# Designing a nanobody against a Corynebacterium helix-turn-helix protein

The target is a helix-turn-helix protein from Corynebacterium, and the sequence used here may cover only one of its domains.

Target sequence: MAGHPRRKPDTYGLEIAAQMRSVLAAHNLRQRRVAELTSISTSQLSQYFRGEKSPTVDEFIEICIAMDIPPQEVFTKAIETVAARHRQIPGVEAYGATQRMMTGRS

Starting nanobody: QVQLQESGGGLVQPGGSLRLSCIASGRTSGVTQMGWFRQVPGKERTFVSGIMLKSDFTYYVNSVKGRFTISRDRAKNTVYLQMNSLKPEDTAVYYCAARERGGLFSYWGQGTQVTVSS

Structure prediction before any mutation:
């Protein structure tokens, strides 16, 4: 049987990709430089950063070392970001219309 | 630039311990990671262990996990490699190395010999 396609990234995989892109920007790094610092091809890295494919755990660690970011920091921020999104979903407001704010203090 | 000076190498019996030290001096503010590499005569330099200086995140080659520990003293600008349960295959010249963000490990010490023999 021919090989199976790798599972596409879902909620957490997509957010890990977003966090990795954020690290590139924050550390002023280009993907090509990261490829030069890892054993991962530029083509494959591009897919990882775009969230089209997930790195293996060992590849993820290697990317984080190359980008000078602790892997646990990337992973933790990804989980926290997803959790924060779920808390922002309105689902149990049982009353109607009172959303008035005339004067507010921040 | 960055100067690295190793110390602590020597001759030790199998099962013994050594602690290597590496003092960094010069323009060290751009250095983000330090680590240790080793070289056996006739072979290329290979990675042993590294540490991210801001976070203290540590990483190791599999053959030394559980036996070697990398650490650092922020006040002394010094990185250590504690080598326990030493084996003959650990015999090598050990080099301290440093890198800047986005760079290779490009700053190197002179090396210190570690010999594990009965």
């Amino acid at each position: 049987m021919a090989g199976h396609p790798r599972r596409k990234p879902d909620t957490y995989g997509l957010e890990i990709a977003a966090q990795m892109r954020s690290v590139l920007a924050a550390h002023n790094l280009r993907q090509r430089r990261v490829a030069e610092l890892t054993s991962i091809s530029t083509s494959q890295l591009s897919q990882y950063f775009r969230g089209e494919k997930s790195p293996t755990v060992d590849e993820f660690i290697e990317i984080c070392i190359a980008m000078d970011i602790p892997p646990q920091e990337v992973f933790t921020k990804a989980i926290e970001t997803v959790a924060a999104r779920h808390r922002q979903i309105p689902g149990v407001e049982a009353y109607g219309a009172t959303q008035r704010m005339m004067t507010g203090r921040s | 630039q960055v100067q690295l000076q190793e110390s602590g190498g020597g001759l030790v019996q199998p099962g013994g311990s050594l602690r290597l030290s590496c003092i960094a001096s010069g323009r060290t503010s751009g250095v983000t990671q330090m680590g240790w590499f080793r070289q056996v005569p006739g072979k290329e330099r290979t990675f042993v262990s590294g540490i991210m200086l801001k976070s203290d995140f540590t990483y190791y080659v599999n053959s030394v996990k559980g036996r070697f520990t990398i650490s650092r003293d922020r006040a002394k600008n010094t990185v250590y490699l504690q080598m326990n349960s030493l084996k003959p295959e650990d015999t090598a010249v050990y080099y301290c190395a440093a890198r800047e963000r986005g760079g290779l490990f490009s700053y190197w010490g002179q090396g210190t010999q570690v010999t594990v023999s009965s």

The target's site combines the helical residues H27, R33, E36, L37, I61, C64, I65, A66, P71 and Q72 with the loop residues L29, D68, I69 and P70. The nanobody meets it with all three binding loops, CDR1, CDR2 and CDR3. Residues are numbered sequentially along each chain, rather than by an antibody scheme.

All structures and outcomes here are computer predictions, with no laboratory measurement behind them. Each design is made from, and compared with, the best one so far, called the working design. Mutations are always in the nanobody.

## 1. T32→S

Is the T32→S variant predicted to improve on the starting nanobody?

Result: Yes, it is an improvement, and it becomes the working design.

T32, in CDR1, rests against target D68. Serine keeps the hydroxyl, drops a methyl group and only grazes D68. Less contact does not readily explain a gain, though the smaller side chain may relieve crowding.

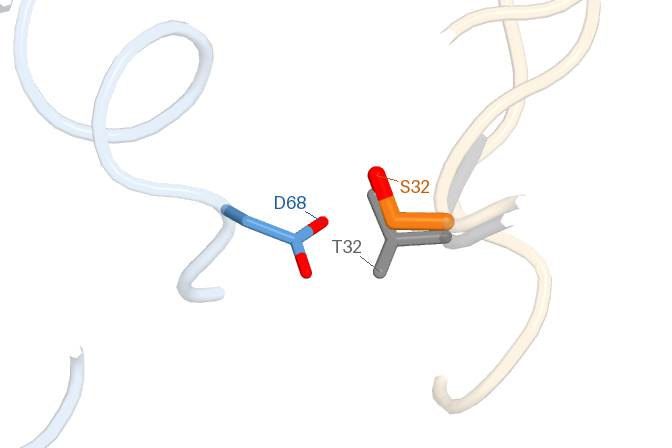
T32→S beside target D68, with the old side chain in gray, the new one in orange and the target's residues in blue. Here and below, any dashes link polar atoms that lie close in one sampled model; some don't hold up in repeat predictions, and the text doesn't count them.

## 2. V31→A and L104→R

Do V31→A and L104→R compromise predicted recognition of the target?

Result: No, recognition improves, and both mutations join S32 in the working design.

Position 31, in CDR1, has no lasting target contact as either valine or alanine. In CDR3, L104 lies against target L37, whereas arginine hydrogen-bonds to the backbone of target E36. A long polar side chain plausibly suits this spot, but the pairing leaves neither mutation with sole credit.

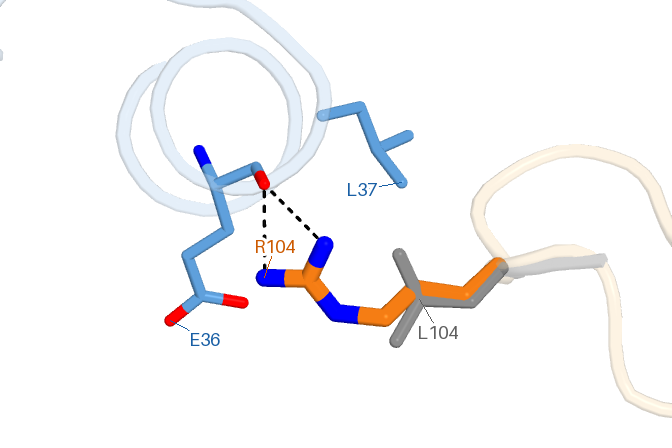
L104→R with target E36 and L37.

## 3. G102→L and R104→Y

True or false: with G102→L and R104→Y, the nanobody is predicted to bind less well than the working design.

Result: True, and by a wide margin.

In CDR3, L102 keeps glycine's backbone hydrogen bond to target R33 and adds packing against target L29, L37 and M67. Y104 trades the bond to target E36 for contact with target L37. Nanobody R99 and R101 also gain hydrogen bonds, to the target's I65 backbone and H27 respectively. These mostly added contacts do not explain the loss.

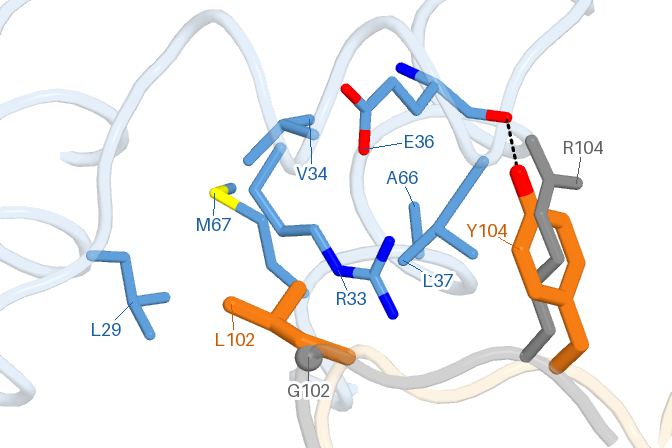
G102→L and R104→Y with target residues including L29, R33, E36, L37 and M67.

## 4. Q33→L and S106→A

Is the variant with Q33→L and S106→A predicted to improve on the working design?

Result: No, it is a large step backward.

Q33, in CDR1, hydrogen-bonds to the target's I65 backbone and to D68, while S106, in CDR3, has no regular target contact. The variant cannot be placed reliably on the target. Leucine's side chain forms no hydrogen bonds, making it the likelier cause, although the two mutations are not separated.

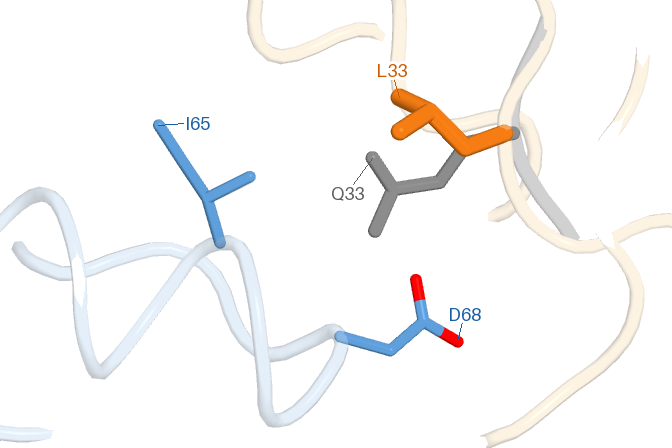
Q33→L near target I65 and D68, with the variant overlaid on the working design's pose.

## 5. R101→K

Does R101→K compromise predicted recognition of the target?

Result: Yes, recognition is compromised.

R101, in CDR3, lies against target H27 and D68 and forms a salt bridge with D68. Lysine keeps the packing but loses the bridge. Target D68 instead gains a salt bridge with nanobody R99 and hydrogen bonds with nanobody S32 and the G102 backbone. These apparently fail to compensate, suggesting that arginine's reach and flat guanidinium group matter beyond its charge.

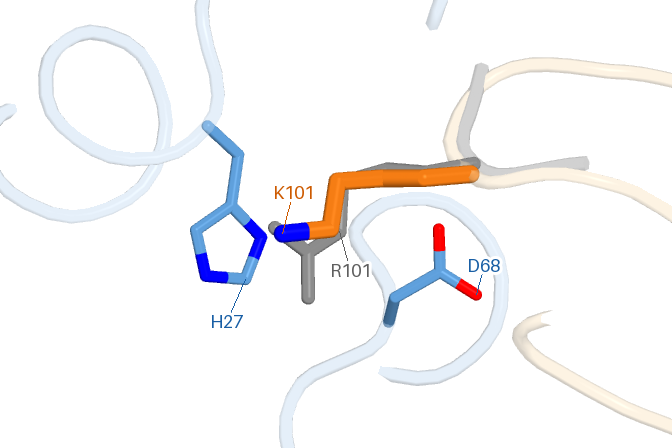
R101→K with target H27 and D68.

## 6. Q33→Y

True or false: with Q33→Y, the nanobody is predicted to bind less well than the working design.

Result: True, it binds far less well in the model.

No dependable binding arrangement emerges. Tyrosine can hydrogen-bond, but its bulky ring probably cannot position the hydroxyl to replace glutamine's bonds to both the target's I65 backbone and D68.

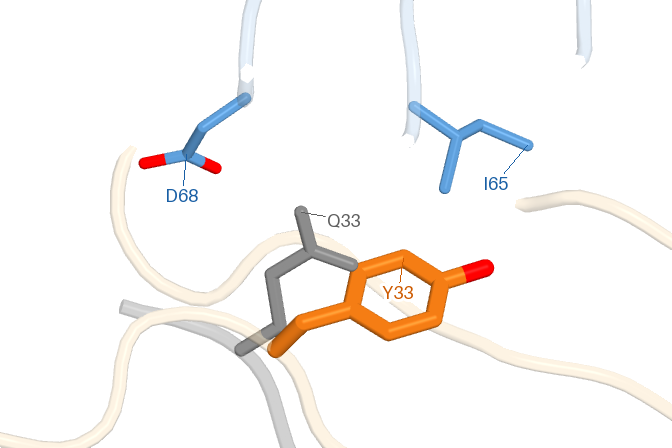
Q33→Y with target I65 and D68.

## 7. R101→S

Is the R101→S variant predicted to improve on the working design?

Result: No, it falls far behind.

Serine hydrogen-bonds to target D68 but gives up arginine's salt bridge and its packing against target H27 and D68. Nanobody S32 and R99 gain hydrogen bonds to the target's D68 and I65 backbone respectively, while nanobody R104 comes close to the like-charged target R33. Losing both length and charge may explain why serine fares worse than lysine.

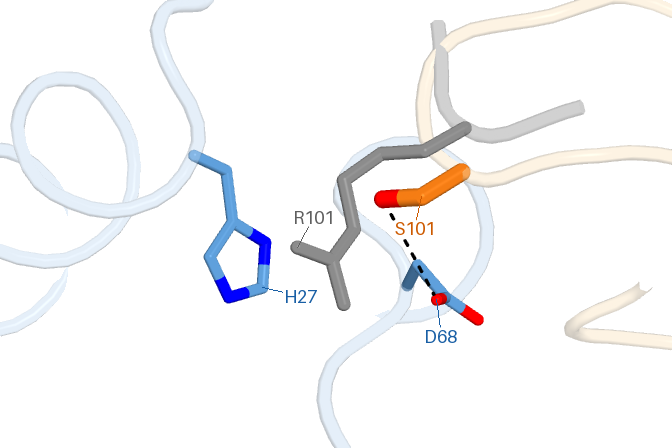
R101→S with target H27 and D68.

## 8. S32→Y and F57→Y

Do S32→Y and F57→Y compromise predicted recognition of the target?

Result: Yes, severely.

In the working design, S32 skims target D68, and F57, in CDR2, sits against target I65 and P71. The variant's position on the target is uncertain. A ring at 32 could crowd the interface, or a hydroxyl at 57 could sit poorly against nonpolar neighbors.

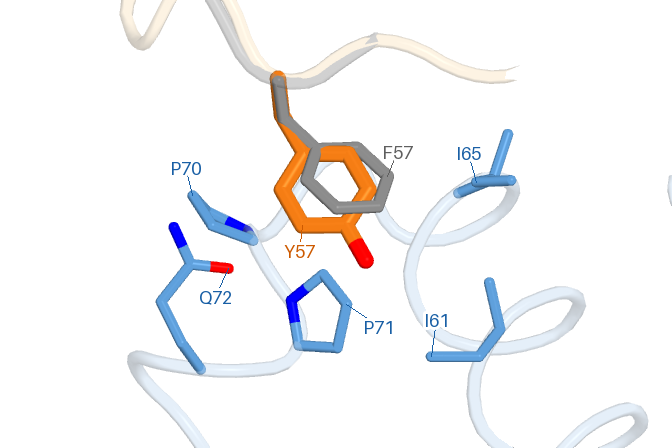
F57→Y near target I61, I65, P70, P71 and Q72, with the variant overlaid on the working design's pose.

## 9. R99→V and R101→Y

True or false: with R99→V and R101→Y, the nanobody is predicted to bind less well than the working design.

Result: True, and the drop is large.

Both CDR3 arginines go at once: R99, which hydrogen-bonds to the backbone of target A66, and R101, which pairs with target D68. No reliable complex is predicted. Valine cannot supply that hydrogen bond, nor tyrosine the salt bridge, so either could be responsible.

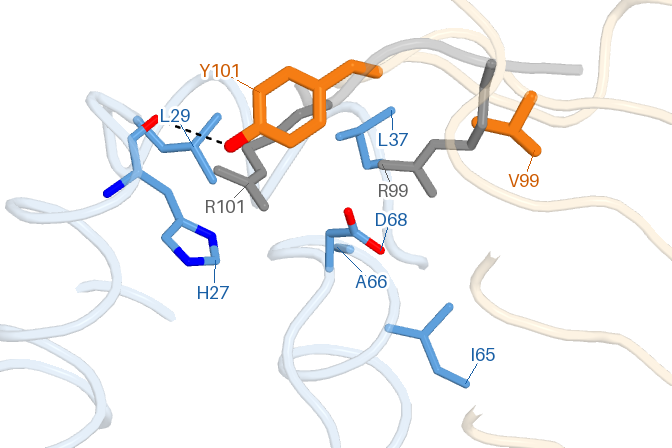
R99→V and R101→Y with target residues including H27, I65, A66 and D68.

## 10. F57→L and R101→I

Is the variant with F57→L and R101→I predicted to improve on the working design?

Result: No, it is much worse.

The model cannot settle on a placement. Leucine stays hydrophobic but lacks the flat ring that meets target I65 and P71, and isoleucine offers target D68 no charge. Given the other results at 101, that mutation might suffice, so leucine at 57 cannot be judged.

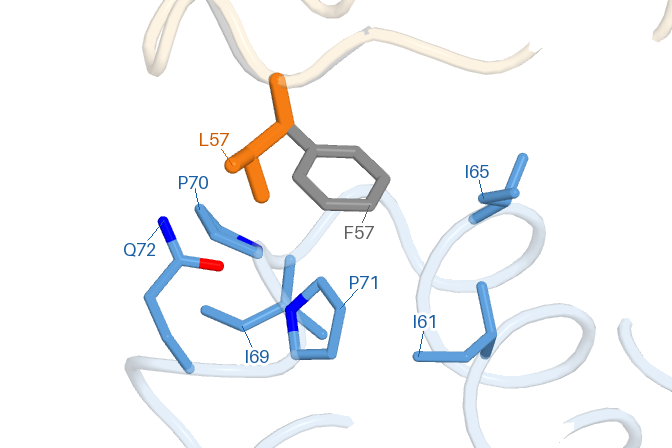
F57→L near target I65, P70, P71 and Q72, with the variant overlaid on the working design's pose.

## 11. R104→H

Does R104→H compromise predicted recognition of the target?

Result: No, recognition is essentially unaffected, and the working design keeps R104.

Histidine gives up the hydrogen bond to the backbone of target E36 and leans on target L37 instead. That bond therefore looks replaceable, and it may not be the reason for design 2's gain.

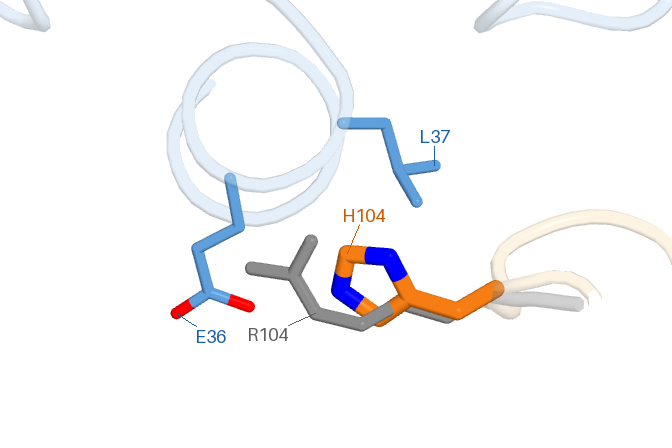
R104→H with target E36 and L37.

## 12. S32→N and G103→L

True or false: with S32→N and G103→L, the nanobody is predicted to bind less well than the working design.

Result: True, predicted binding is weaker.

Asparagine presses on target D68, much as the original threonine does. Position 103, in CDR3, only brushes target L37 as either glycine or leucine. Renewed crowding at 32 or lost loop flexibility at 103 could contribute, but the contacts do not decide between them.

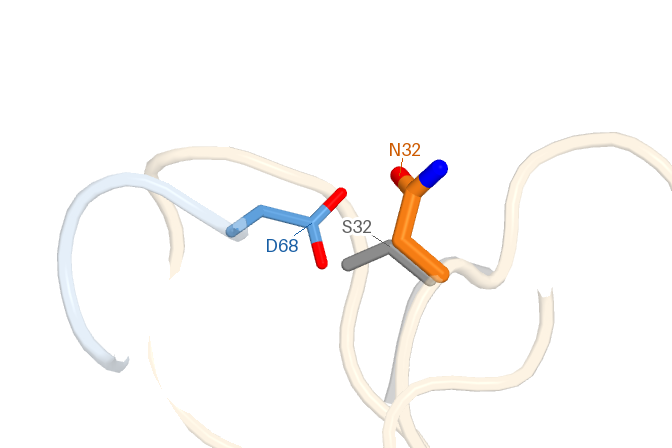
S32→N beside target D68.

## 13. Q33→K

Is the Q33→K variant predicted to improve on the working design?

Result: No, it is a major step backward.

Lysine might seem a natural partner for the acidic target D68, yet the variant yields no trustworthy complex. Glutamine's amide bonds to both D68 and the target's I65 backbone, and this geometry appears to matter more than an opposite charge.

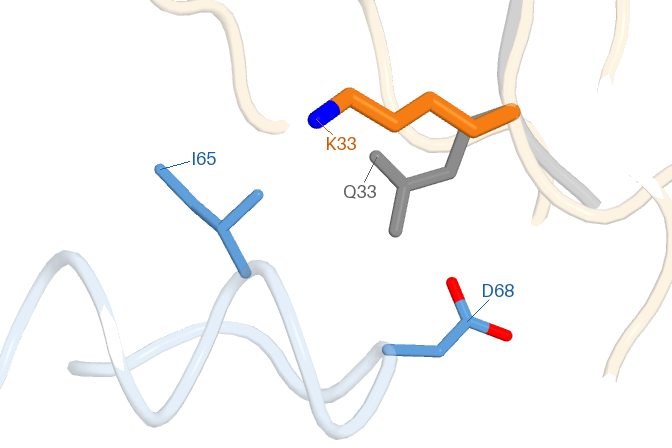
Q33→K near target I65 and D68, with the variant overlaid on the working design's pose.

## 14. F57→K

Does F57→K compromise predicted recognition of the target?

Result: Yes, heavily.

Phenylalanine covers target I65 and P71, and with lysine the binding arrangement is unresolved. These nonpolar residues offer a charged amine no partner, so the position probably needs a hydrophobic side chain, perhaps this particular ring.

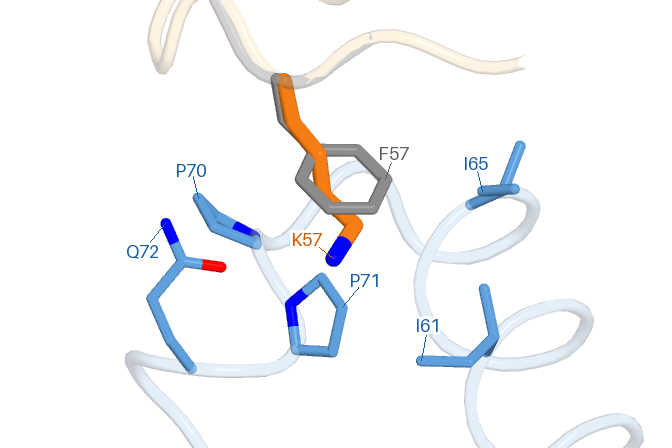
F57→K near target I61, I65, P70, P71 and Q72, with the variant overlaid on the working design's pose.

## 15. R99→W

True or false: with R99→W, the nanobody is predicted to bind less well than the working design.

Result: True, predicted binding is far poorer.

The variant has no well-defined position on the target. Arginine reaches the backbone of target A66 with a flexible chain ending in hydrogen-bond donors. Tryptophan has a donor too, but its rigid rings probably cannot deliver it to the same place.

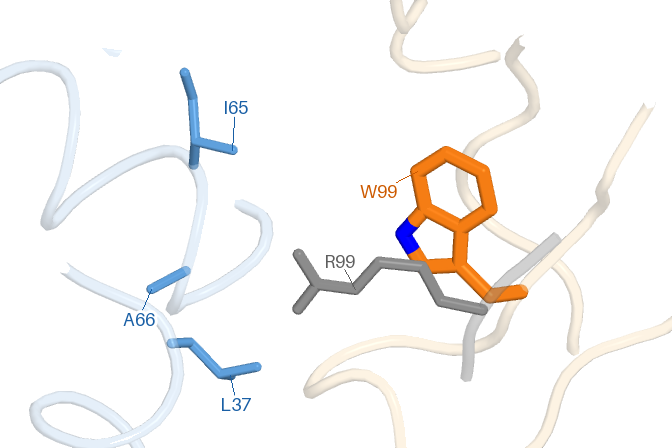
R99→W with target L37, I65 and A66.

## 16. S32→E and R101→I

Is the variant with S32→E and R101→I predicted to improve on the working design?

Result: No, it is far worse.

Again the placement is unreliable. Glutamate brings a negative charge to a position beside target D68, while isoleucine removes that aspartate's salt-bridge partner. Both look unfavorable, but their effects cannot be separated.

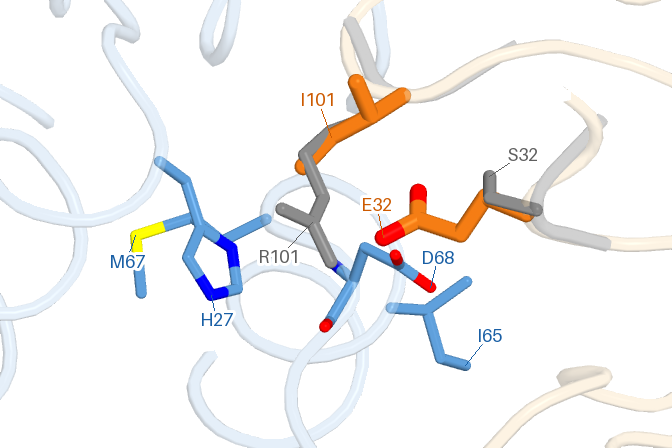
S32→E and R101→I near target H27, I65, M67 and D68, with the variant overlaid on the working design's pose.

## 17. M52→H

Does M52→H compromise predicted recognition of the target?

Result: Yes, to a large degree.

M52, in CDR2, nestles against target I65, D68, I69 and P70. With histidine, the model finds no convincing fit. Flexible, nonpolar methionine can probably follow this largely hydrophobic surface in a way that a rigid polar ring cannot.

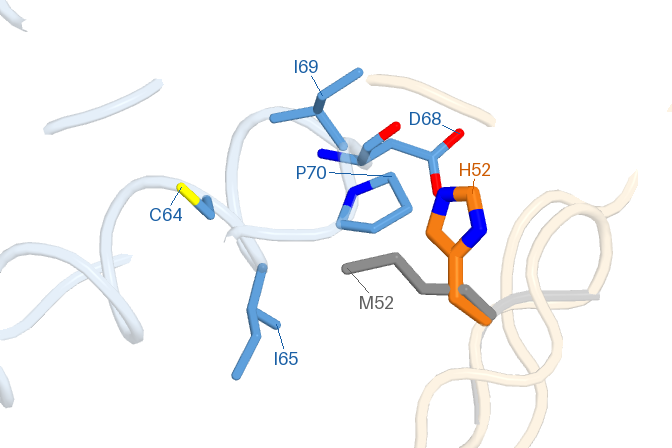
M52→H near target C64, I65, D68, I69 and P70, with the variant overlaid on the working design's pose.

## 18. G102→Q

True or false: with G102→Q, the nanobody is predicted to bind less well than the working design.

Result: False; it is predicted to bind about as well, and the working design keeps G102.

Glutamine retains the backbone bond to target R33, hydrogen-bonds to the backbones of target H27 and N28, and touches target L29. Nanobody R104 gains packing against target L37, while nanobody R101 loses its packing against target D68. There is evidently room for a side chain here, but the extra contacts bring no net gain.

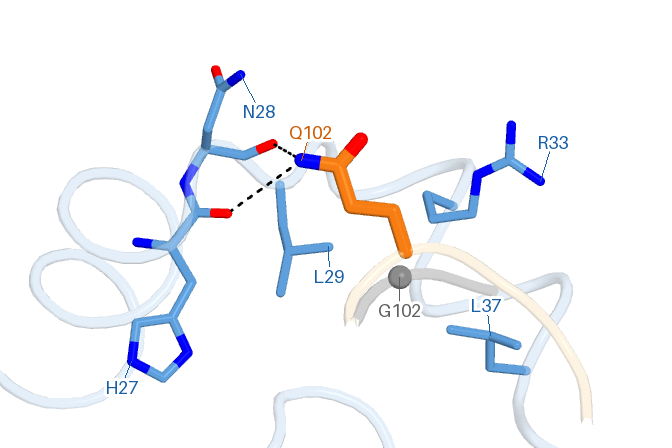
G102→Q with target H27, N28, L29, R33 and L37.

## 19. R99→V

Is the R99→V variant predicted to improve on the working design?

Result: No, it is a large setback.

Valine is short and cannot replace arginine's hydrogen bond to the backbone of target A66, and no reliable placement results. This mutation alone could account for design 9's loss. Together with the tryptophan result, it suggests a need for a long, flexible donor.

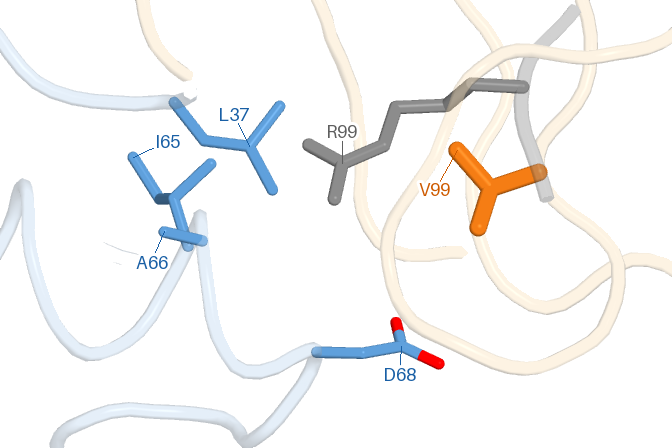
R99→V with target L37, I65, A66 and D68.

## The final design

The best overall is design 2, carrying V31→A, T32→S and L104→R. It is predicted to bind far better than the starting nanobody, and its interface is modelled with confidence.

Final sequence: QVQLQESGGGLVQPGGSLRLSCIASGRTSGASQMGWFRQVPGKERTFVSGIMLKSDFTYYVNSVKGRFTISRDRAKNTVYLQMNSLKPEDTAVYYCAARERGGRFSYWGQGTQVTVSS

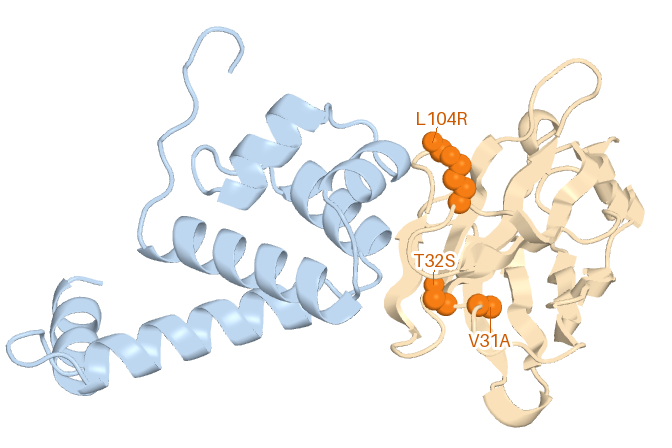
The whole final complex, with the target in pale blue, the nanobody in pale orange and the side chains that differ from the start as orange spheres.

## What this target wants from a binder

The predictions favor precisely placed polar side chains around target I65, A66 and D68. The nanobody needs glutamine's amide at 33, arginine at 99 to reach the A66 backbone, and arginine at 101 to pair with D68 and lie against target H27. Positive charge alone is not enough, since lysine falls short at both 33 and 101.

They also favor hydrophobic cover for target I65, I69, P70 and P71, supplied by nanobody M52 and F57. Nanobody S55 and Y59 touch this patch too, but are untested.

Small serine is preferred at nanobody position 32. There is more freedom at 102, where glycine and glutamine both keep the backbone bond to target R33, and at 104, where arginine and histidine fare alike.

The predictions argue against a charge at 57, a polar ring at 52, short or aromatic replacements for the key polar residues, and leucine at 102 combined with tyrosine at 104. Extra contacts alone are no sign of a better design.